# Nanobody recognition of a plasmid maintenance system killer protein

The target was the plasmid maintenance system killer protein from Bacteroidota.

Target sequence: MEIHFKTVKLTNLYALPFDELGKTAYSKEVVLQFKKKIDIMKYVAHINDLKKFSGLNFEKLKGRVYQDCFSIRVNKQYRIIFKELKNGSIAILILELSKHYE

Starting nanobody, numbered sequentially along the chain: QVQLVESGGGLVQAGGSLRLSCAASGRTSSNYHMAWFRRAPGKEREFVAAINWSDGDTYYTDSVKGRFTISRDHAKNTVSLQMNSLRPEDTAVYYCAAGLRPSVRASPFDSWGQGTRVTVSA

Structure prediction before any mutation:
């Protein structure tokens, strides 16, 4: 799938080596897992193909704030929030790398 | 540009093994990935496995995890797919692909092989 990032910070988190990120709230392991999970999303043709990777815990989010949003897990603490871009081609907009509270 | 040539396809009985090979010619950056995709009759091409050329990190779809192993050989500039415990549902044309890890909106794979046919009989 074609992948787009909501912010420059998310783009850099994917595109730059960890050593080049400057200040970041995320550990090296979280950044590496973020890159790996984005790579998997690029490998598949359709959003529902993400179900073929059980380690992702692909789910559709509920509630008005996350209307039409989905998540996959990076680890026990973090998940990637994203949505489909409906523009005549299948594309994904990455919204957040979000910490699960607890 | 990278040119890719697959080999190792054939007919095998269920439970058997087969090893696919993909020879790459040309040079790529350090952010290079190689992958195997497959297309079964009447179905869309699907992702099977990938490997990061530089660090050796691997990725597998659930249906092949534990049965298939992707590996690289830097000296021969090849990637291989060892397929064990084959099932009839693994019957497909297998394609090798290569590309850079894209930054934004770039396609993940820009080079594709011609395909090699794998048939798994019951």
């Amino acid at each position: 799938m074609e992948i787009h990032f909501k912010t420059v910070k998310l783009t850099n988190l994917y595109a730059l080596p960890f050593d080049e990120l400057g200040k970041t709230a995320y550990s090296k392991e979280v950044v590496l897992q973020f890159k790996k999970k984005i790579d998997i999303m690029k490998y598949v043709a359709h959003i529902n193909d993400l179900k073929k990777f059980s380690g992702l815990n692909f789910e559709k989010l509920k509630g008005r704030v996350y209307q039409d949003c989905f998540s996959i897990r990076v680890n026990k603490q973090y998940r990637i929030i994203f949505k489909e871009l409906k523009n005549g081609s299948i594309a994904i907009l990455i919204l957040e790398l979000s910490k699960h509270y607890e | 540009q990278v040119q890719l040539v697959e080999s190792g396809g054939g007919l095998v009985q269920a439970g058997g093994s087969l090893r696919l090979s993909c020879a790459a010619s040309g040079r790529t950056s350090s952010n290079y990935h190689m992958a195997w995709f497959r297309r079964a009759p009447g179905k869309e091409r699907e992702f099977v496995a990938a490997i990061n050329w530089s660090d050796g990190d691997t990725y597998y779809t659930d249906s092949v995890k534990g049965r298939f192993t992707i590996s690289r050989d830097h000296a021969k500039n090849t990637v291989s797919l060892q397929m064990n415990s084959l099932r009839p549902e693994d019957t497909a044309v297998y394609y090798c692909a290569a590309g850079l890890r894209p930054s934004v909106r770039a396609s993940p794979f820009d080079s594709w092989g011609q395909g090699t046919r794998v048939t798994v009989s019951a």

All structures and effects on binding described here were computed predictions, not measurements.

## The CDR2 and CDR3 surfaces

The first variant combined D57S and Y59F in CDR2 with V104T in CDR3, and predicted binding was improved. S57 formed a hydrogen bond to target K36 where the aspartate had made a salt bridge. Y59 had rested against target K36, I40 and Y43, whereas F59 retained only I40. T104 stayed against target F5 but exchanged T11 for Y14. Elsewhere, binder Y32 gained a hydrogen bond and packing with target D39, and binder D55 paired with target K36. No single mutation could be credited, and all three entered the working design.

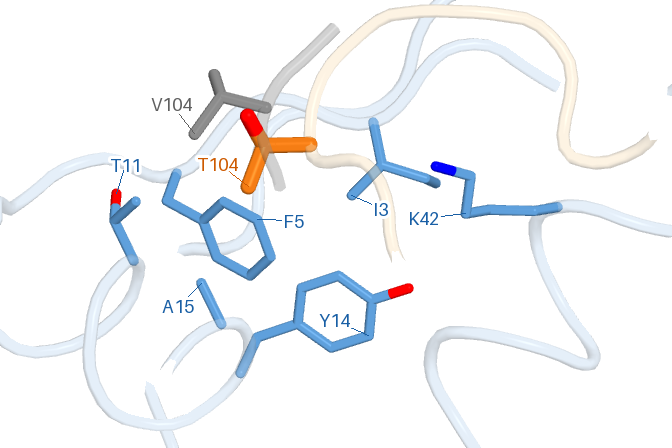
V104T near target F5, T11 and Y14, with the old side chain in gray, the new one in orange and target residues in blue. In every panel, a dashed line is a polar contact in that particular model; only those that persist from model to model count as bonds in the text.

With G99E in CDR3, predicted binding was much stronger. The glycine had made no lasting contact, but the glutamate formed a salt bridge with target K42 and both hydrogen-bonded to and lay against target Y43. The backbone of binder T104 also gained a hydrogen bond to that of target I3, while the D55 salt bridge was lost. E99 sat close to the like charge of target D39, a cost that its new interactions apparently outweighed. The mutation was kept.

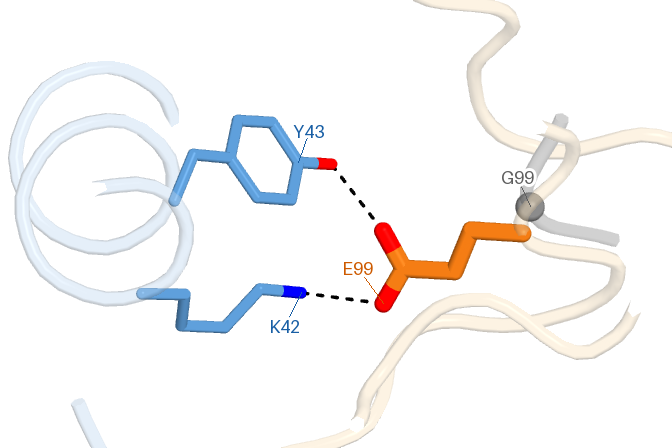
G99E with target K42 and Y43.

N52Y in CDR2 was predicted to be roughly neutral. Unlike the asparagine, the tyrosine engaged the target consistently, leaning on K36 and hydrogen-bonding to D39, and the salt bridge from binder D55 returned. These added contacts brought no evident gain, and N52 was retained.

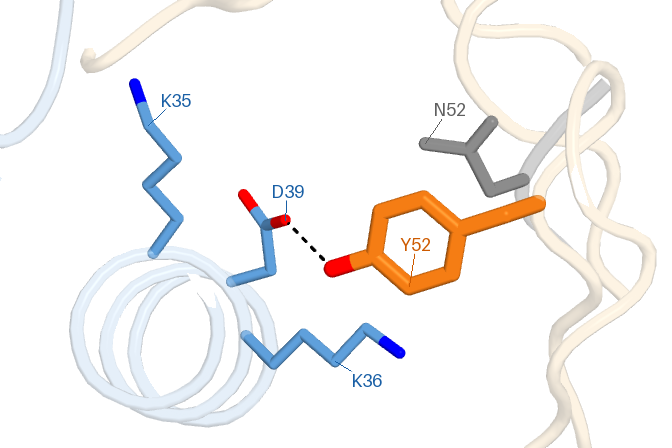
N52Y beside target K35, K36 and D39.

A variant carrying F59Y, E99N and T104V scored far below the working design. N99 only grazed target K42, giving up the salt bridge and the interactions with target Y43. V104 lacked the backbone hydrogen bond to target I3, Y59 lost touch with target K36, and binder Y32 left target D39. A shorter, uncharged residue at 99 was a plausible cause, although this variant did not isolate it. None of the mutations was kept.

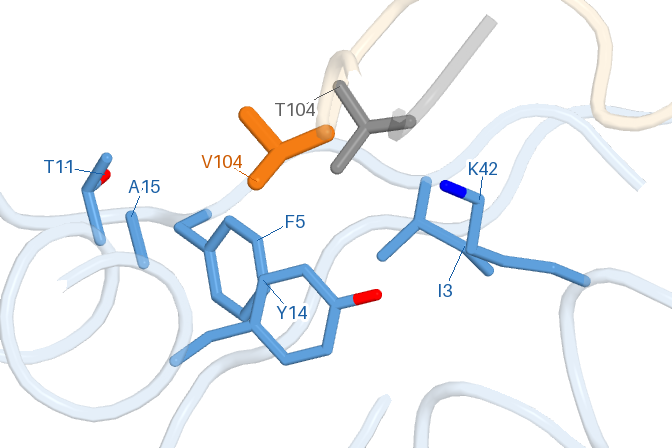
T104V among target I3, F5 and Y14.

## Around target D39 and Y43

F109Y in CDR3 greatly reduced predicted binding. The phenylalanine had lain against target Y43, but with tyrosine the complex could not be modelled reliably. The site may have had no room or partner for a hydroxyl, though no dependable contacts were available to show this. F109 stayed.

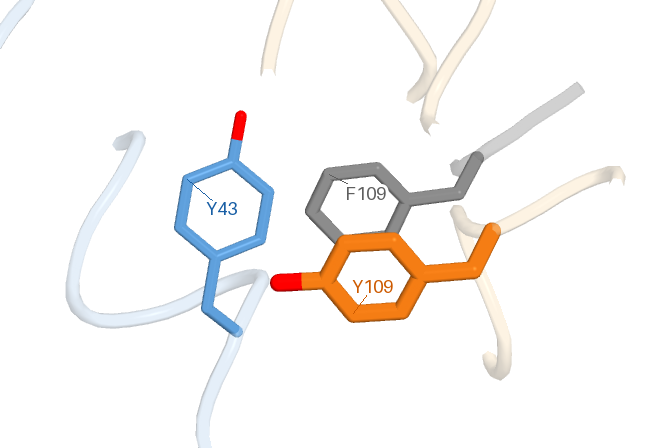
F109Y next to target Y43.

The predicted effect of Y32I in CDR1 was strongly negative. The tyrosine had rested on target D39 and hydrogen-bonded to it, whereas the isoleucine found no stable partner. Binder H33 also lost contact with D39, and binder P102 with target Y14. A short, branched hydrocarbon probably could not span the gap, and it offered no side-chain donor for a carboxylate. The mutation was dropped.

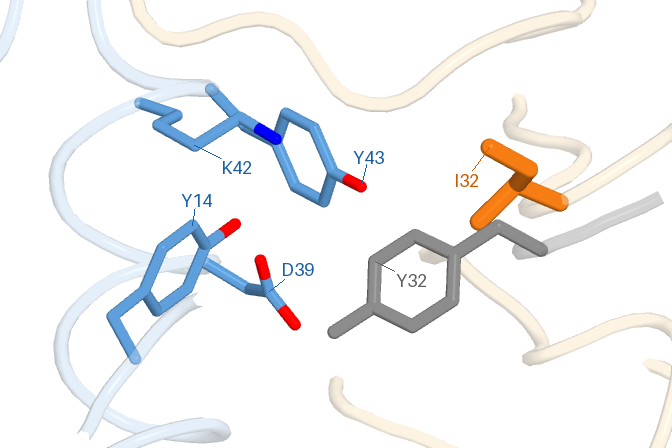
Y32I with target Y14, D39, K42 and Y43.

F59R in CDR2 made predicted binding much weaker and was discarded. In the working design, the phenyl ring touched target K36, I40 and Y43, while the arginine reached only K36. The likely costs were the loss of nonpolar contact with I40 and a positive charge placed beside a lysine.

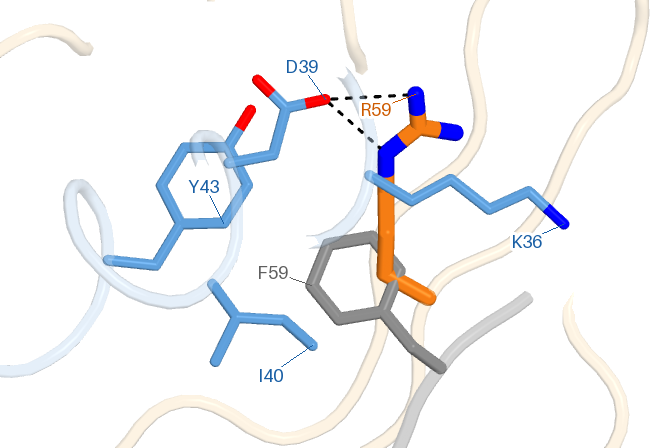
F59R near target K36, D39, I40 and Y43.

Y32F, which removed only a hydroxyl from CDR1, was predicted to be highly deleterious. Both the hydrogen bond and the packing with target D39 disappeared, even though the ring remained. Together with Y32I, this suggested that the hydroxyl anchored the side chain and that hydrophobic bulk could not substitute for it. Y32 was retained.

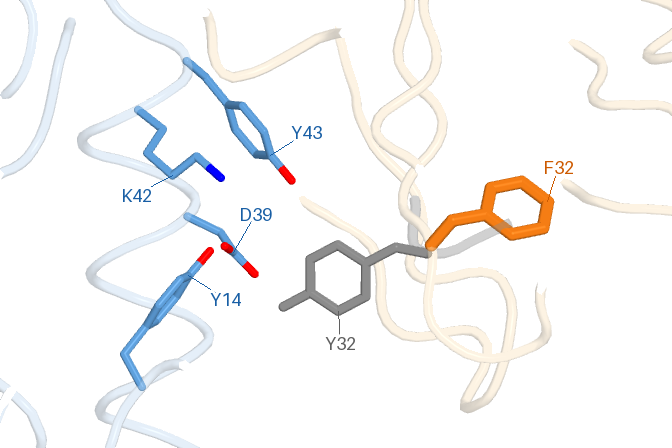
Y32F beside target Y14, D39, K42 and Y43.

Combining Y32I with the CDR3 mutations E99D and A106V sharply reduced predicted binding. I32 again failed to engage. D99 preserved the salt bridge to target K42 but, one methylene shorter, no longer met target Y43. V106 only brushed target M1, E2, I3 and K42, much as the alanine had brushed E2, and the backbone hydrogen bonds of binder S103 and T104 were lost. Since Y32I alone had been very costly, the share of the other mutations was unclear. All were set aside.

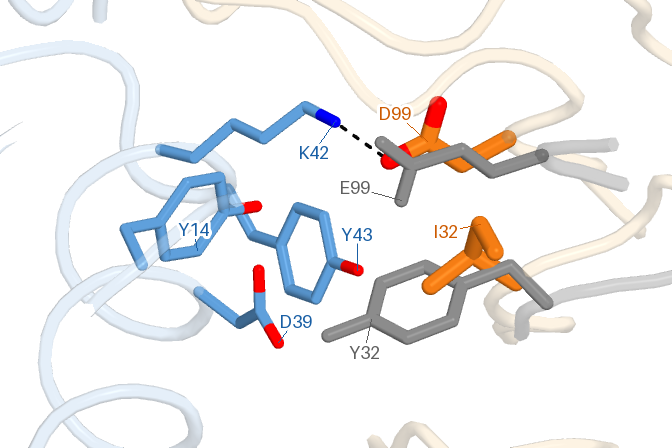
E99D and Y32I with target Y14, D39, K42 and Y43.

The CDR1 variant H33L scored below the working design and was not adopted. Leucine fitted against target D39 and Y43 but could not reproduce the histidine's hydrogen bond to Y43. Binder E99 lost its own hydrogen bond to that tyrosine too, suggesting that H33 and E99 acted as a linked polar network.

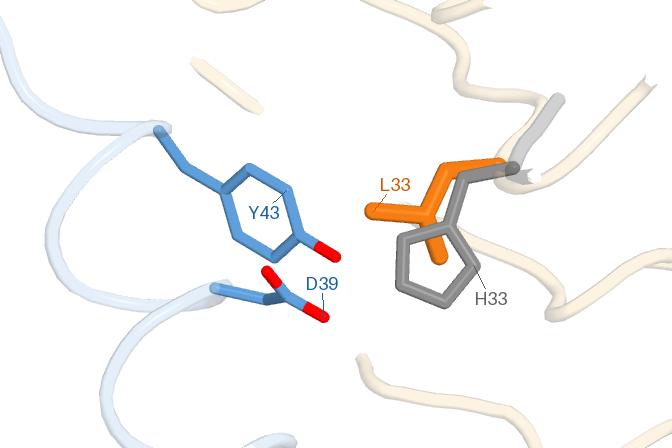
H33L next to target D39 and Y43.

## Along CDR3 and the edge of CDR1

P108K in CDR3 had a large negative predicted effect. The proline had nestled against target K42 and Y43, whereas the lysine made no persistent contact. In the binder framework, E44, E46 and F47 lost interactions with target H46, K52 and F53, respectively. Proline's rigidity may have shaped the loop, and a positive charge near target K42 may have added repulsion. P108 remained.

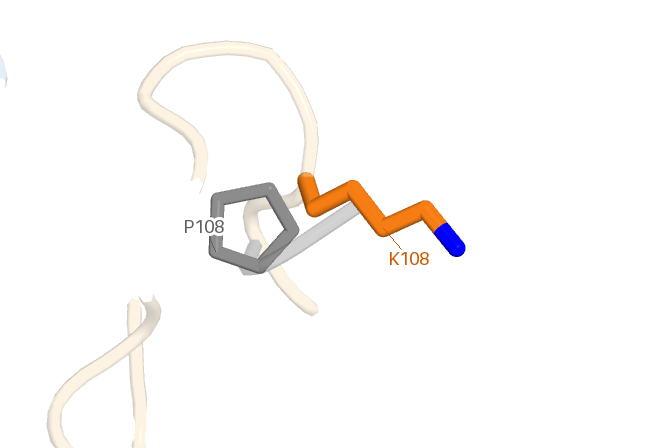
P108K, with the old binder laid onto the new pose.

T104V, tested alone, left predicted binding essentially unchanged. Valine, similar in shape to threonine, kept the backbone hydrogen bond to target I3 and the contacts with I3 and Y14, and added target F5. The threonine hydroxyl thus seemed dispensable, which pointed to the other mutations as the likelier cause of the loss in the F59Y, E99N and T104V variant. The working design kept T104.

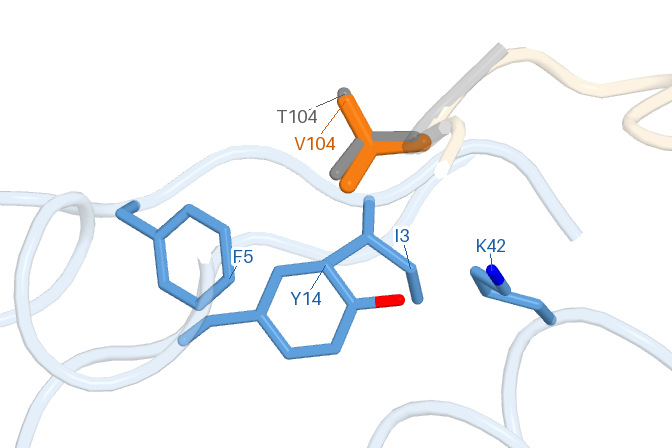
T104V with target I3, F5, Y14 and K42.

N31I in CDR1 scored about level with the working design. Neither residue was in regular contact with the target, which probably explained why this position accepted an isoleucine when its neighbour at 32 had not. The mutation was not carried forward.

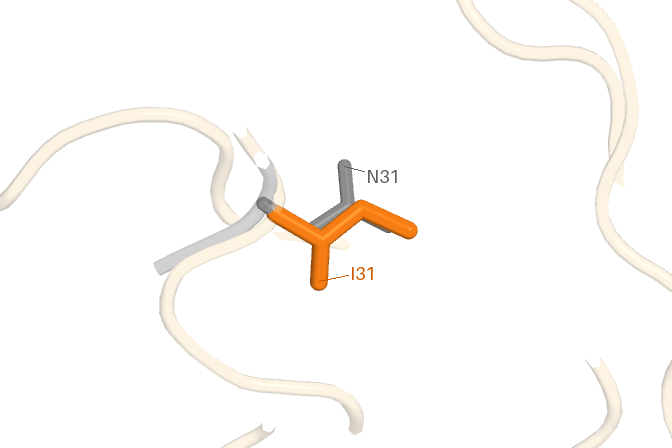
N31I, with no target residue close enough to be drawn.

## The target surface from D39 to F53

F59V in CDR2 was predicted to be beneficial. The valine gave up the ring's contacts with target K36 and Y43, held on to I40 and reached target F53, while binder A50 settled against target Y43. A compact nonpolar side chain appeared to suit this hydrophobic patch better than an aromatic ring or a long, charged chain. V59 joined the working design.

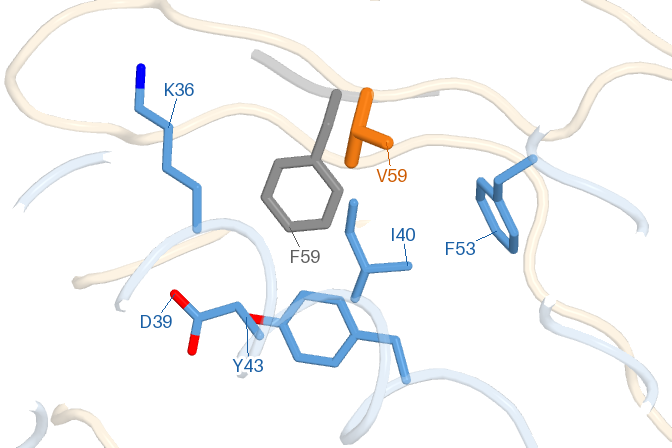
F59V among target K36, D39, I40, Y43 and F53.

Predicted binding was weaker with H33T in CDR1. The histidine had touched target D39 and Y43 and hydrogen-bonded to the latter, but the threonine scarcely reached Y43. Binder Y32 disengaged from target D39 and, as with H33L, binder E99 lost its hydrogen bond to Y43. Polarity without sufficient reach seemed inadequate, and H33 stayed.

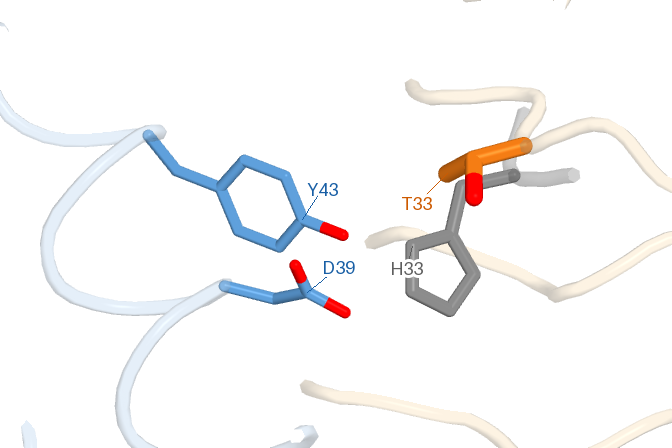
H33T beside target D39 and Y43.

A variant with H33D, V59Y and T104V, one mutation in each CDR, scored far below the working design. D33 kept a hydrogen bond to target Y43 and formed a salt bridge with target K42, but brought another negative charge close to target D39. Y59 traded target F53 for Y43. The nanobody shifted on the target, so that V104 moved from I3 and Y14 to A15, binder A106 took over the backbone bond to I3, and binder Y32 left D39. Crowded negative charge may have driven the shift, but the mutations could not be separated, and none was kept.

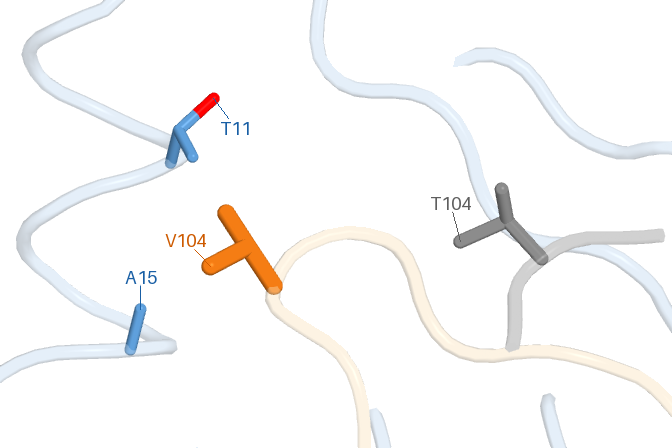
T104V near target T11 and A15, with the old binder laid onto the new pose.

## The interface as a whole

The best design overall was the working design obtained with F59V. It differed from the start by D57S, Y59V, G99E and V104T, its interface was modelled with confidence, and its predicted binding was much stronger.

Final sequence: QVQLVESGGGLVQAGGSLRLSCAASGRTSSNYHMAWFRRAPGKEREFVAAINWSDGSTVYTDSVKGRFTISRDHAKNTVSLQMNSLRPEDTAVYYCAAELRPSTRASPFDSWGQGTRVTVSA

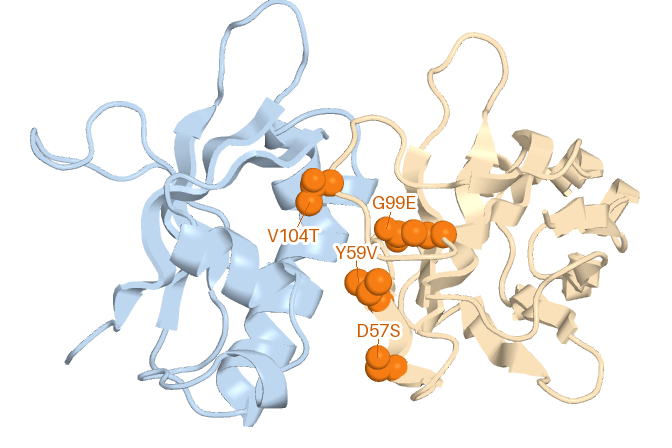
The final complex, with the target in pale blue, the binder in pale orange and the side chains that differ from the start as orange spheres.

The predictions favored a binder organized around target D39, K42 and Y43. On the binder, this meant a tyrosine at 32 to hydrogen-bond to D39, a histidine at 33 to hydrogen-bond to Y43, and a glutamate at 99 long enough to engage both K42 and Y43. P108 and F109 supplied nonpolar surfaces around Y43, and a small hydrophobic residue at 59 suited target I40 and F53.

Binder position 104 bonded through its backbone and accepted threonine or valine, while the single substitutions tried at 31 and 52 made little difference. Framework residues E44, E46, F47, T61 and D62 met target H46 and K52 to S54, but were never varied.

The predictions disfavored removing the hydroxyl at 32, adding one at 109, replacing H33, and placing a positive charge at 59 or 108. Shorter residues at 99 and an additional acid at 33 also fared poorly, although they were tested only alongside other mutations.